User: The target is the DUF3565 domain-containing protein from an Anaerolineae bacterium: MVDFKRSISGFHQDELGDWVAELACGHQRHVRHNPPWTNHPWITTPAGRRSFIGIEIECKYCREEKSQENN

The starting nanobody, numbered sequentially, is: QVQLQESGGGLEQAGDSLRLSCAASGLIEHYVFDGWFRQAPGKEREFVAYISVRTGSTYYTNSVKGRFTISRDNAKNTVYLQMNSLKPEDTAVYYCARLGLRDEGDYLEPIAYWGQGTQVTVSS

Backbone model:
């Protein structure tokens, strides 16, 4: 089975101050944190970001690259 | 839908102990941590503790290290905060939270579900 789950390897902020999750494959996923009450800014703390290192998420860019190769 | 319910708050004296509970119901996807936060009058809500669902690792803010312990009972879907050696500066409304990331396609959404809060008051 082909999967596109990749580990989060780090985080950085872009020029607008938004957080970006770095993936082990080299791709990046933007992380939106909305100020509304229902969303939490855990991503703004070093401890919160460190805790998410190693968590696997789907990398849609790896999926898209594989789809283009098969076409 | 996720519902969180805190319990166990109250009025204590300095040096006493108190245990908070947070029971959760509902299906949670992409959930990674249980956490406790607190908000004292006139201050911003601050991080207190959280526990990783995947690893069981715990993290504490410096002011509570060695005094507070976060733990989890998976069978009851409940997280606890054991607060020992209470100090007046621990006075706050304590909130439990469930934290995660949801994939929205174009971006990742940091998600949090919050309880309503429980008051802890510590007198000297």
């Amino acid at each position: 089975m082909v999967d596109f789950k990749r580990s989060i390897s780090g985080f950085h902020q872009d020029e607008l101050g938004d957080w970006v999750a770095e993936l082990a494959c080299g791709h990046q996923r933007h992380v939106r944190h909305n100020p509304p009450w229902t969303n939490h800014p855990w991503i703004t703390t070093p401890a919160g970001r460190r805790s998410f290192i190693g968590i696997e998420i789907e990398c849609k860019y790896c999926r898209e690259e594989k789809s283009q190769e098969n076409n | 839908q996720v519902q969180l319910q805190e319990s166990g708050g109250g009025l204590e004296q300095a040096g006493d102990s108190l245990r908070l509970s947070c029971a959760a119901s509902g299906l949670i996807e992409h959930y990674v941590f249980d956490g406790w936060f607190r908000q004292a009058p006139g201050k911003e809500r601050e991080f207190v503790a959280y526990i990783s669902v995947r690893t069981g690792s715990t993290y504490y803010t410096n002011s509570v290290k060695g005094r507070f312990t976060i733990s989890r009972d998976n069978a009851k879907n409940t997280v606890y905060l054991q607060m020992n050696s209470l100090k007046p500066e621990d006075t706050a409304v304590y909130y439990c939270a469930r934290l995660g990331l949801r994939d929205e396609g174009d971006y990742l959404e940091p998600i949090a579900y919050w309880g309503q809060g429980t008051q802890v008051t510590v007198s000297s």

Reply: Every structure and binding outcome here is a computational prediction, and none comes from an assay.

User: In the binder's CDR3, L99 rests on target W42, while L108 contacts target R29, V31 and I57. Does the L99A, L108A mutant outperform the starting design?

Reply: No, they are predicted to perform alike, so the start remains the working design. The pose shifts, but A108 keeps V31 and its backbone hydrogen bonds to target H30 and R32. Binder A99, F33 and F37 all touch W42, which may offset the lost packing.

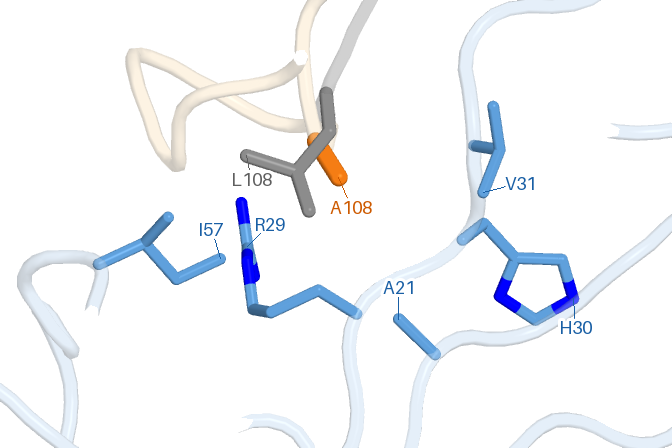
L108A beside target R29, V31 and I57, with the old side chain gray, the new one orange and target residues blue. These views use one predicted model apiece and draw its polar contacts as dashes; the discussion ignores those that don't recur across predictions.

User: CDR1's F33 lies against target S51 and F52, D103 forms a salt bridge with target R29, and D106 grazes R29 and K60. What do F33W, D103T and D106S do to affinity?

Reply: They lower predicted affinity and are dropped. No reliable pose emerges, so the cause is unclear.

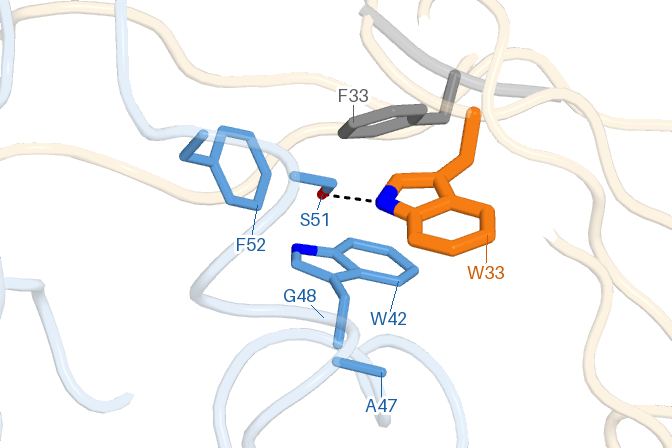
F33W near target W42, S51 and F52.

User: Binder L101 touches target W42 and F52. With L101V, does the binder become less sticky?

Reply: No, it is modelled as about equally sticky, and L101 stays. Valine reaches only F52, but binder F33 picks up W42, perhaps compensating.

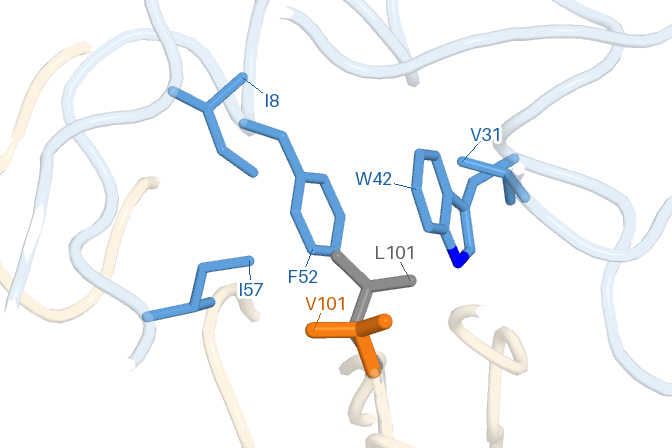
L101V near target W42 and F52.

User: Binder Y107 leans on and hydrogen-bonds to target R32, which binder E109 brushes. Should I expect Y107R with E109D to leave binding intact, or change it?

Reply: Expect it to stay intact; neither is adopted. R107 loses the hydrogen bond but lies against target H30 and R32, suggesting that this bond is dispensable.

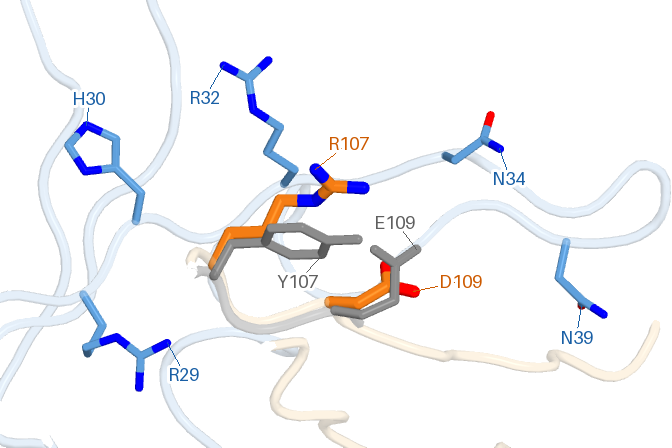
Y107R and E109D near target H30 and R32.

User: The backbone of binder G105 hydrogen-bonds to target R29 and K60. What does G105S do to binding?

Reply: It strengthens predicted binding and joins the working design. Serine only skims those residues, but in CDR2, Y50 gains a hydrogen bond to target T45, and R54 one to the target's I53 backbone. Serine, being less flexible than glycine, may settle the loop and reseat the binder.

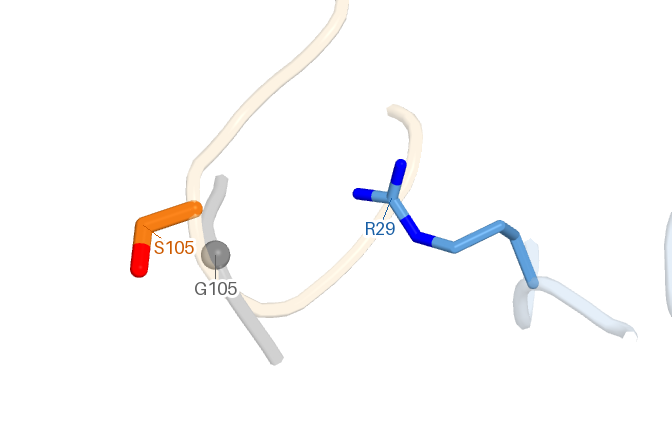
G105S beside target R29.

User: Binder L101 meets target W42 and F52, and I111 grazes target H40. Does the L101I, I111E mutant outperform the working design?

Reply: No, it is predicted to underperform and is set aside. I101 keeps both aromatic contacts and E111 brushes W42, but those CDR2 hydrogen bonds vanish. The added charge may be unwelcome, though the mutations cannot be separated here.

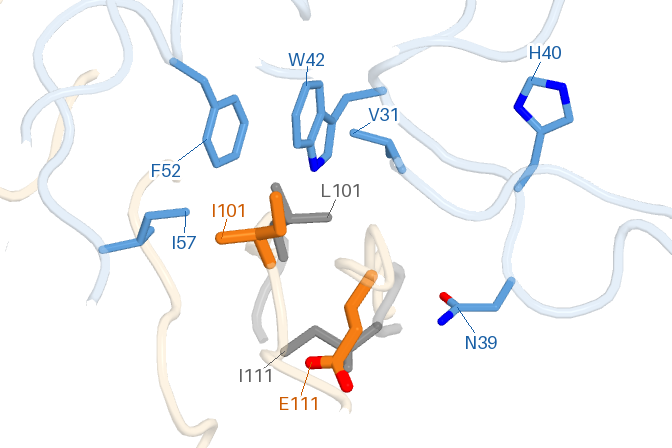
L101I and I111E near target H40, W42 and F52.

User: Binder F33 now nestles among target W42, G48, S51 and F52. What does F33R do to affinity?

Reply: It lowers computed affinity, so F33 stays. Arginine keeps only S51, the pose moves, and the same CDR2 hydrogen bonds go. This largely nonpolar patch probably suits a charge poorly.

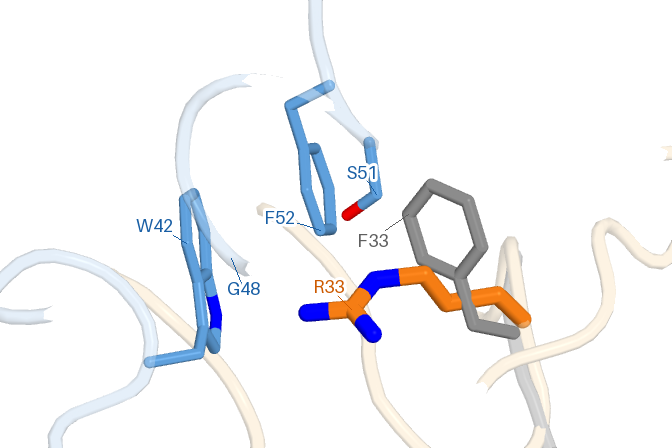
F33R near target W42, S51 and F52, with the old binder laid onto the new pose.

User: Binder S105 skims target R29 and K60, and L108 sits against R29, V31 and I57. With S105W and L108Y, is the binder less sticky?

Reply: Yes, far less in the prediction, with no dependable pose, and both are discarded. Large rings may crowd the stretch of CDR3 that pairs with the target's backbone.

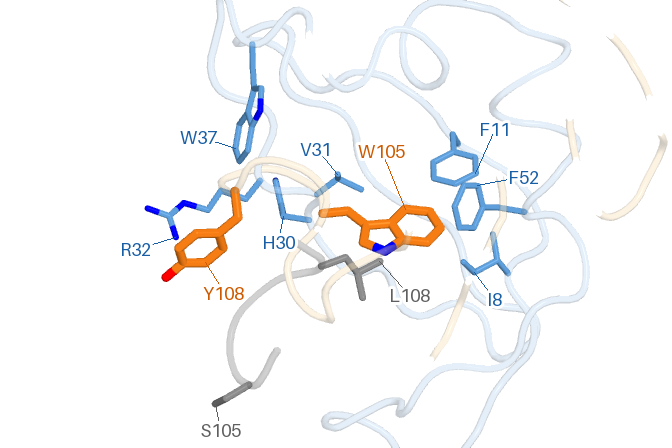
L108Y and S105W near target H30, V31 and R32, with the mutant laid onto the earlier pose.

User: Binder D103 pairs with target R29 and hydrogen-bonds to the target's E58 backbone, while P110 touches target V31 and H40. Should I expect D103Y with P110D to change binding?

Reply: Yes, expect a change much for the worse, so neither is kept. The binder cannot be placed with confidence. Losing the polar links or putting a charge beside V31 could each be responsible.

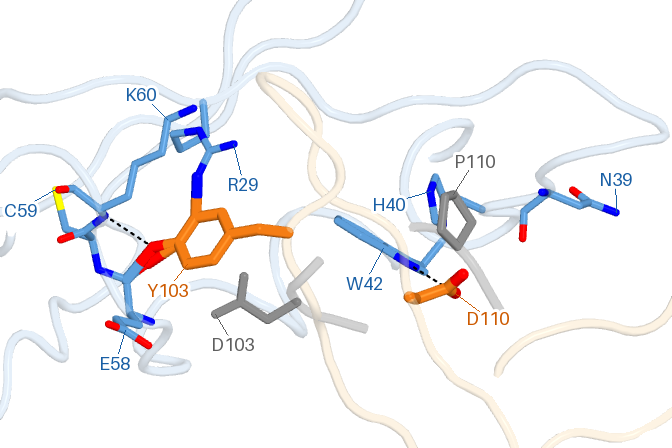
P110D and D103Y near target R29, H40 and E58.

User: At those same positions, what do D103R and P110F do to binding?

Reply: They weaken predicted binding and are dropped, again without a trustworthy pose. Arginine might repel target R29, and phenylalanine gives up proline's restraint on the loop.

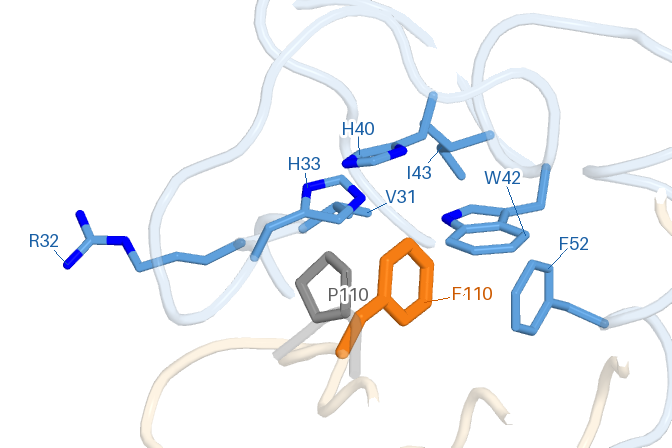
P110F near target V31, H40 and W42.

User: Binder F33 still contacts target W42, G48, S51 and F52, and D103 holds R29 and E58. Does the F33L, D103N mutant outperform the working design?

Reply: Yes, it is predicted to outperform, and both mutations carry forward. L33 touches only S51, while binder V32 gains target I55 and binder Y50 gains A47 and G48. N103 hydrogen-bonds to R29 and the E58 backbone. The salt bridges from binder positions 103 and 106 are gone, so charge pairing seems unnecessary, though neither mutation can be credited alone.

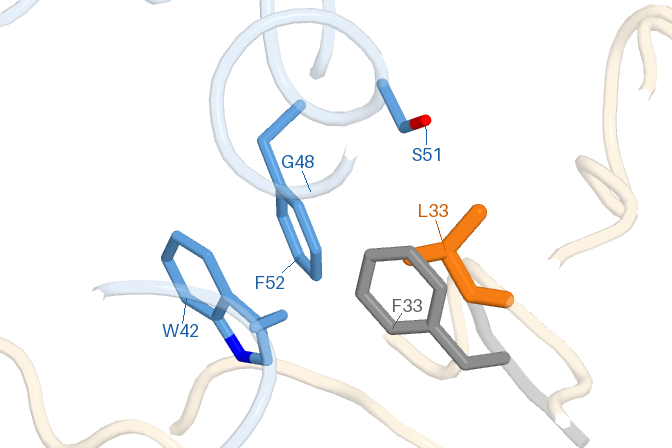
F33L near target W42, S51 and F52.

User: Binder L108 lies against target R29, V31 and I57. What does L108E do to affinity?

Reply: It sharply lowers predicted affinity and is rejected. Glutamate keeps the backbone bonds and forms a salt bridge with R29, but binder N103 loses its bond to that arginine. Since alanine was tolerated in a double mutant, the likely problem is burying a charge against V31 and I57.

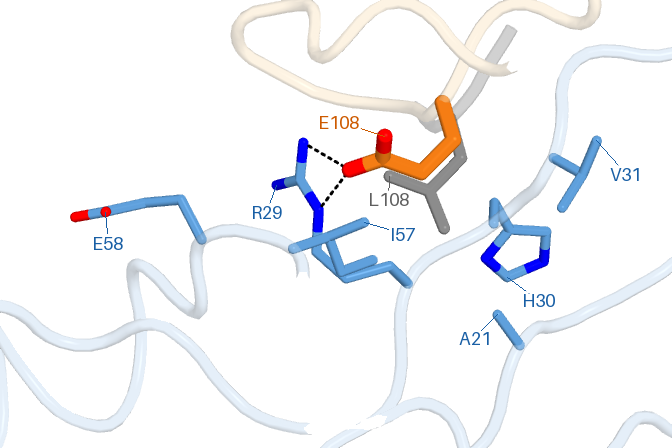
L108E beside target R29, V31 and I57.

User: Binder L33 touches target S51. With L33Y, does the binder become less sticky?

Reply: Yes, it is modelled as far less sticky, so L33 stays. Tyrosine reaches target W42, G48, S51 and F52 and hydrogen-bonds to S51 and the G48 backbone, while binder Y50 loses its bond to T45. The richer contacts do not explain so large a drop.

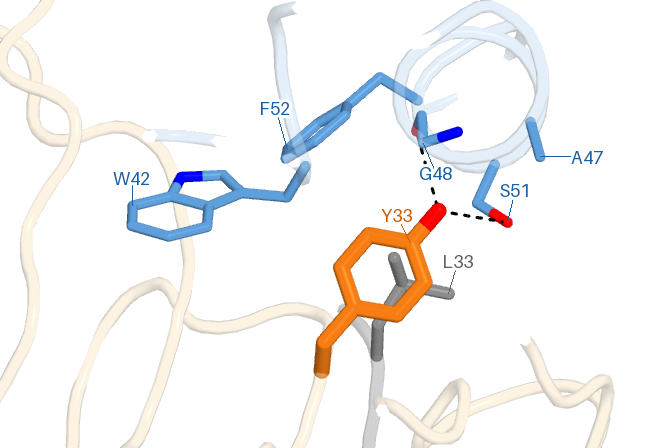
L33Y among target W42, G48, S51 and F52.

User: Binder L101 rests on target W42 and F52. Should I expect L101S to leave binding intact?

Reply: No, expect it to be much worse; L101 is retained. Serine hardly reaches either ring, and binder L108 loses contact with R29. As valine was tolerated, this spot seems to need a hydrophobic side chain more than leucine specifically.

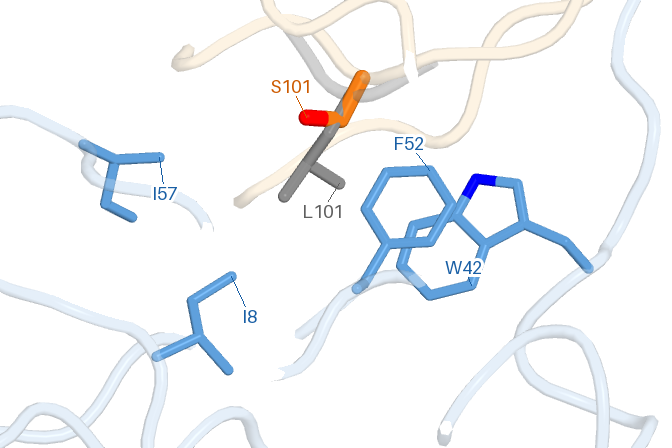
L101S near target W42 and F52.

User: Binder L33 meets target S51, E104's backbone hydrogen-bonds to target R29, and I111 brushes W42. What do L33I, E104Y and I111P do to binding?

Reply: They greatly weaken predicted binding and are discarded. Proline could distort CDR3, but without a credible pose the cause stays open.

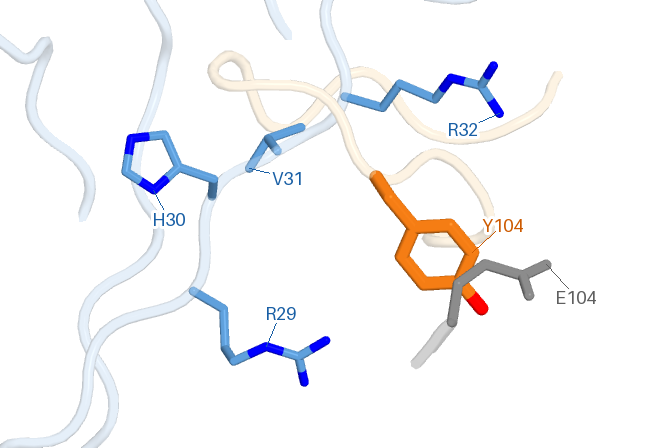
E104Y near target R29 and H30, with the mutant laid onto the earlier pose.

User: Binder L99 touches target W42, L101 touches W42 and F52, and D106 skims R29 and K60. Does the L99F, L101I, D106E mutant outperform the working design?

Reply: Yes, it is computed to outperform, and all three are adopted. F99 spans target P41 and W42, while I101 and E106 keep their predecessors' contacts. Broader ring packing is a plausible reason, though it is not isolated. I101 also appeared in a weaker mutant, so its own effect is uncertain.

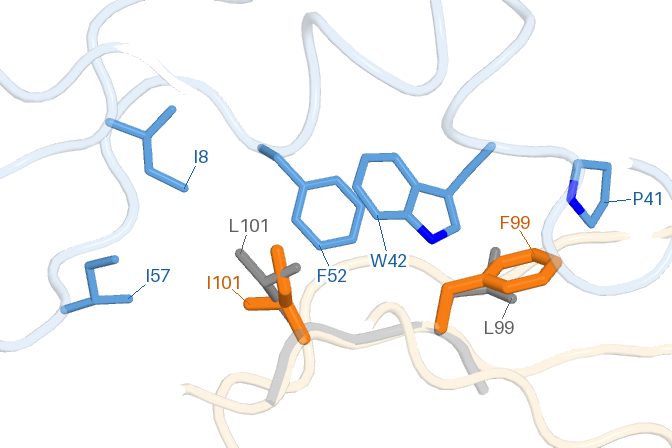
L99F and L101I near target P41, W42 and F52.

User: Binder N103 hydrogen-bonds to target R29 and the E58 backbone. What does N103D do to affinity?

Reply: It lowers predicted affinity, so N103 stays. Aspartate restores the R29 salt bridge and keeps the backbone bond, but sits close to E58's negative charge. That repulsion probably outweighs the bridge, whereas neutral asparagine serves both partners.

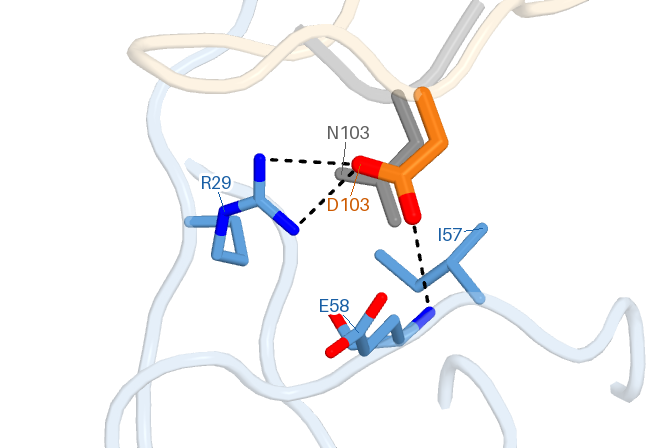
N103D beside target R29 and E58.

User: Binder G100 grazes target W42 and F52, and I111 grazes H40. With G100P and I111R, is the binder less sticky?

Reply: Yes, it is predicted to be far less sticky, and both are dropped. No convincing pose forms. Proline may forbid a loop shape that glycine allows, or the arginine may be at fault.

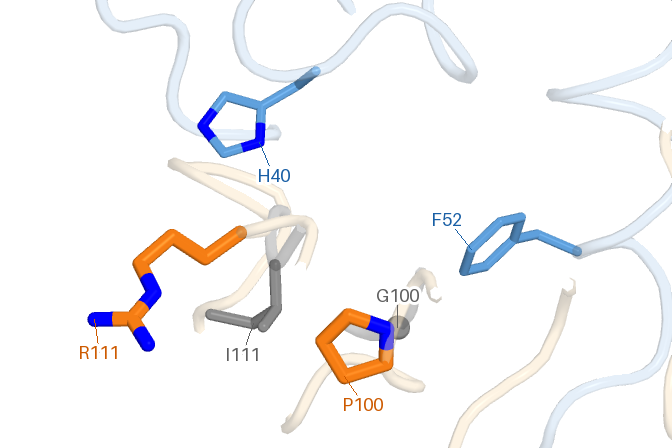
I111R and G100P near target H40 and F52, with the mutant laid onto the earlier pose.

User: Binder S105's backbone hydrogen-bonds to target K60, L108 contacts R29, V31 and I57, and P110 contacts V31, R32 and H40. Should I expect S105G, L108S and P110K to change binding?

Reply: Yes, expect a large change for the worse, with no reliable pose, so none is kept. Together they probably loosen CDR3 and strip the nonpolar cover from V31.

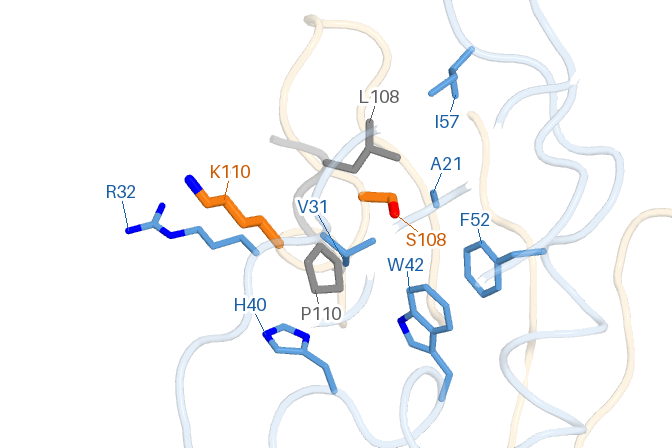
L108S and P110K near target V31, H40 and I57, with the mutant laid onto the earlier pose.

User: Which design is best overall?

Reply: The one carrying F33L, L99F, L101I, D103N, G105S and D106E. It is predicted to bind far better than the start, with moderate confidence in its interface: QVQLQESGGGLEQAGDSLRLSCAASGLIEHYVLDGWFRQAPGKEREFVAYISVRTGSTYYTNSVKGRFTISRDNAKNTVYLQMNSLKPEDTAVYYCARFGIRNESEYLEPIAYWGQGTQVTVSS

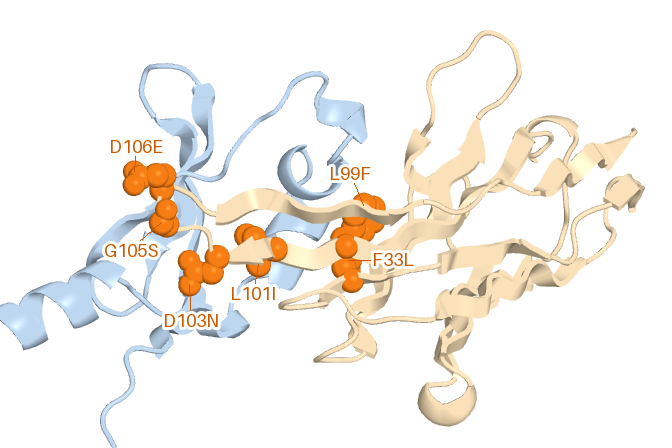
The final complex, with the target pale blue, the binder pale orange and side chains that differ from the start as orange spheres.

User: What does this target want from a binder?

Reply: The predictions favor hydrophobic cover for target P41, W42 and F52, supplied by binder F99 and an aliphatic residue at 101. Binder 108 pairs its backbone with target H30 and R32 and does well with a nonpolar side chain against V31 and I57, alongside P110. Between target R29 and E58, neutral asparagine at 103 is favored over aspartate, with serine nearby at 105. At 33, leucine beside target S51 and F52 fares well, while CDR2's Y50 and R54 add contacts around A47, G48 and I53.

The predictions disfavor arginine or tyrosine at 33, serine at 101 and glutamate at 108. Mutants that replace P110 or I111, or add prolines to CDR3, also fare poorly, though always with other mutations present. Extra salt bridges and hydrogen bonds do not by themselves signal better predicted binding.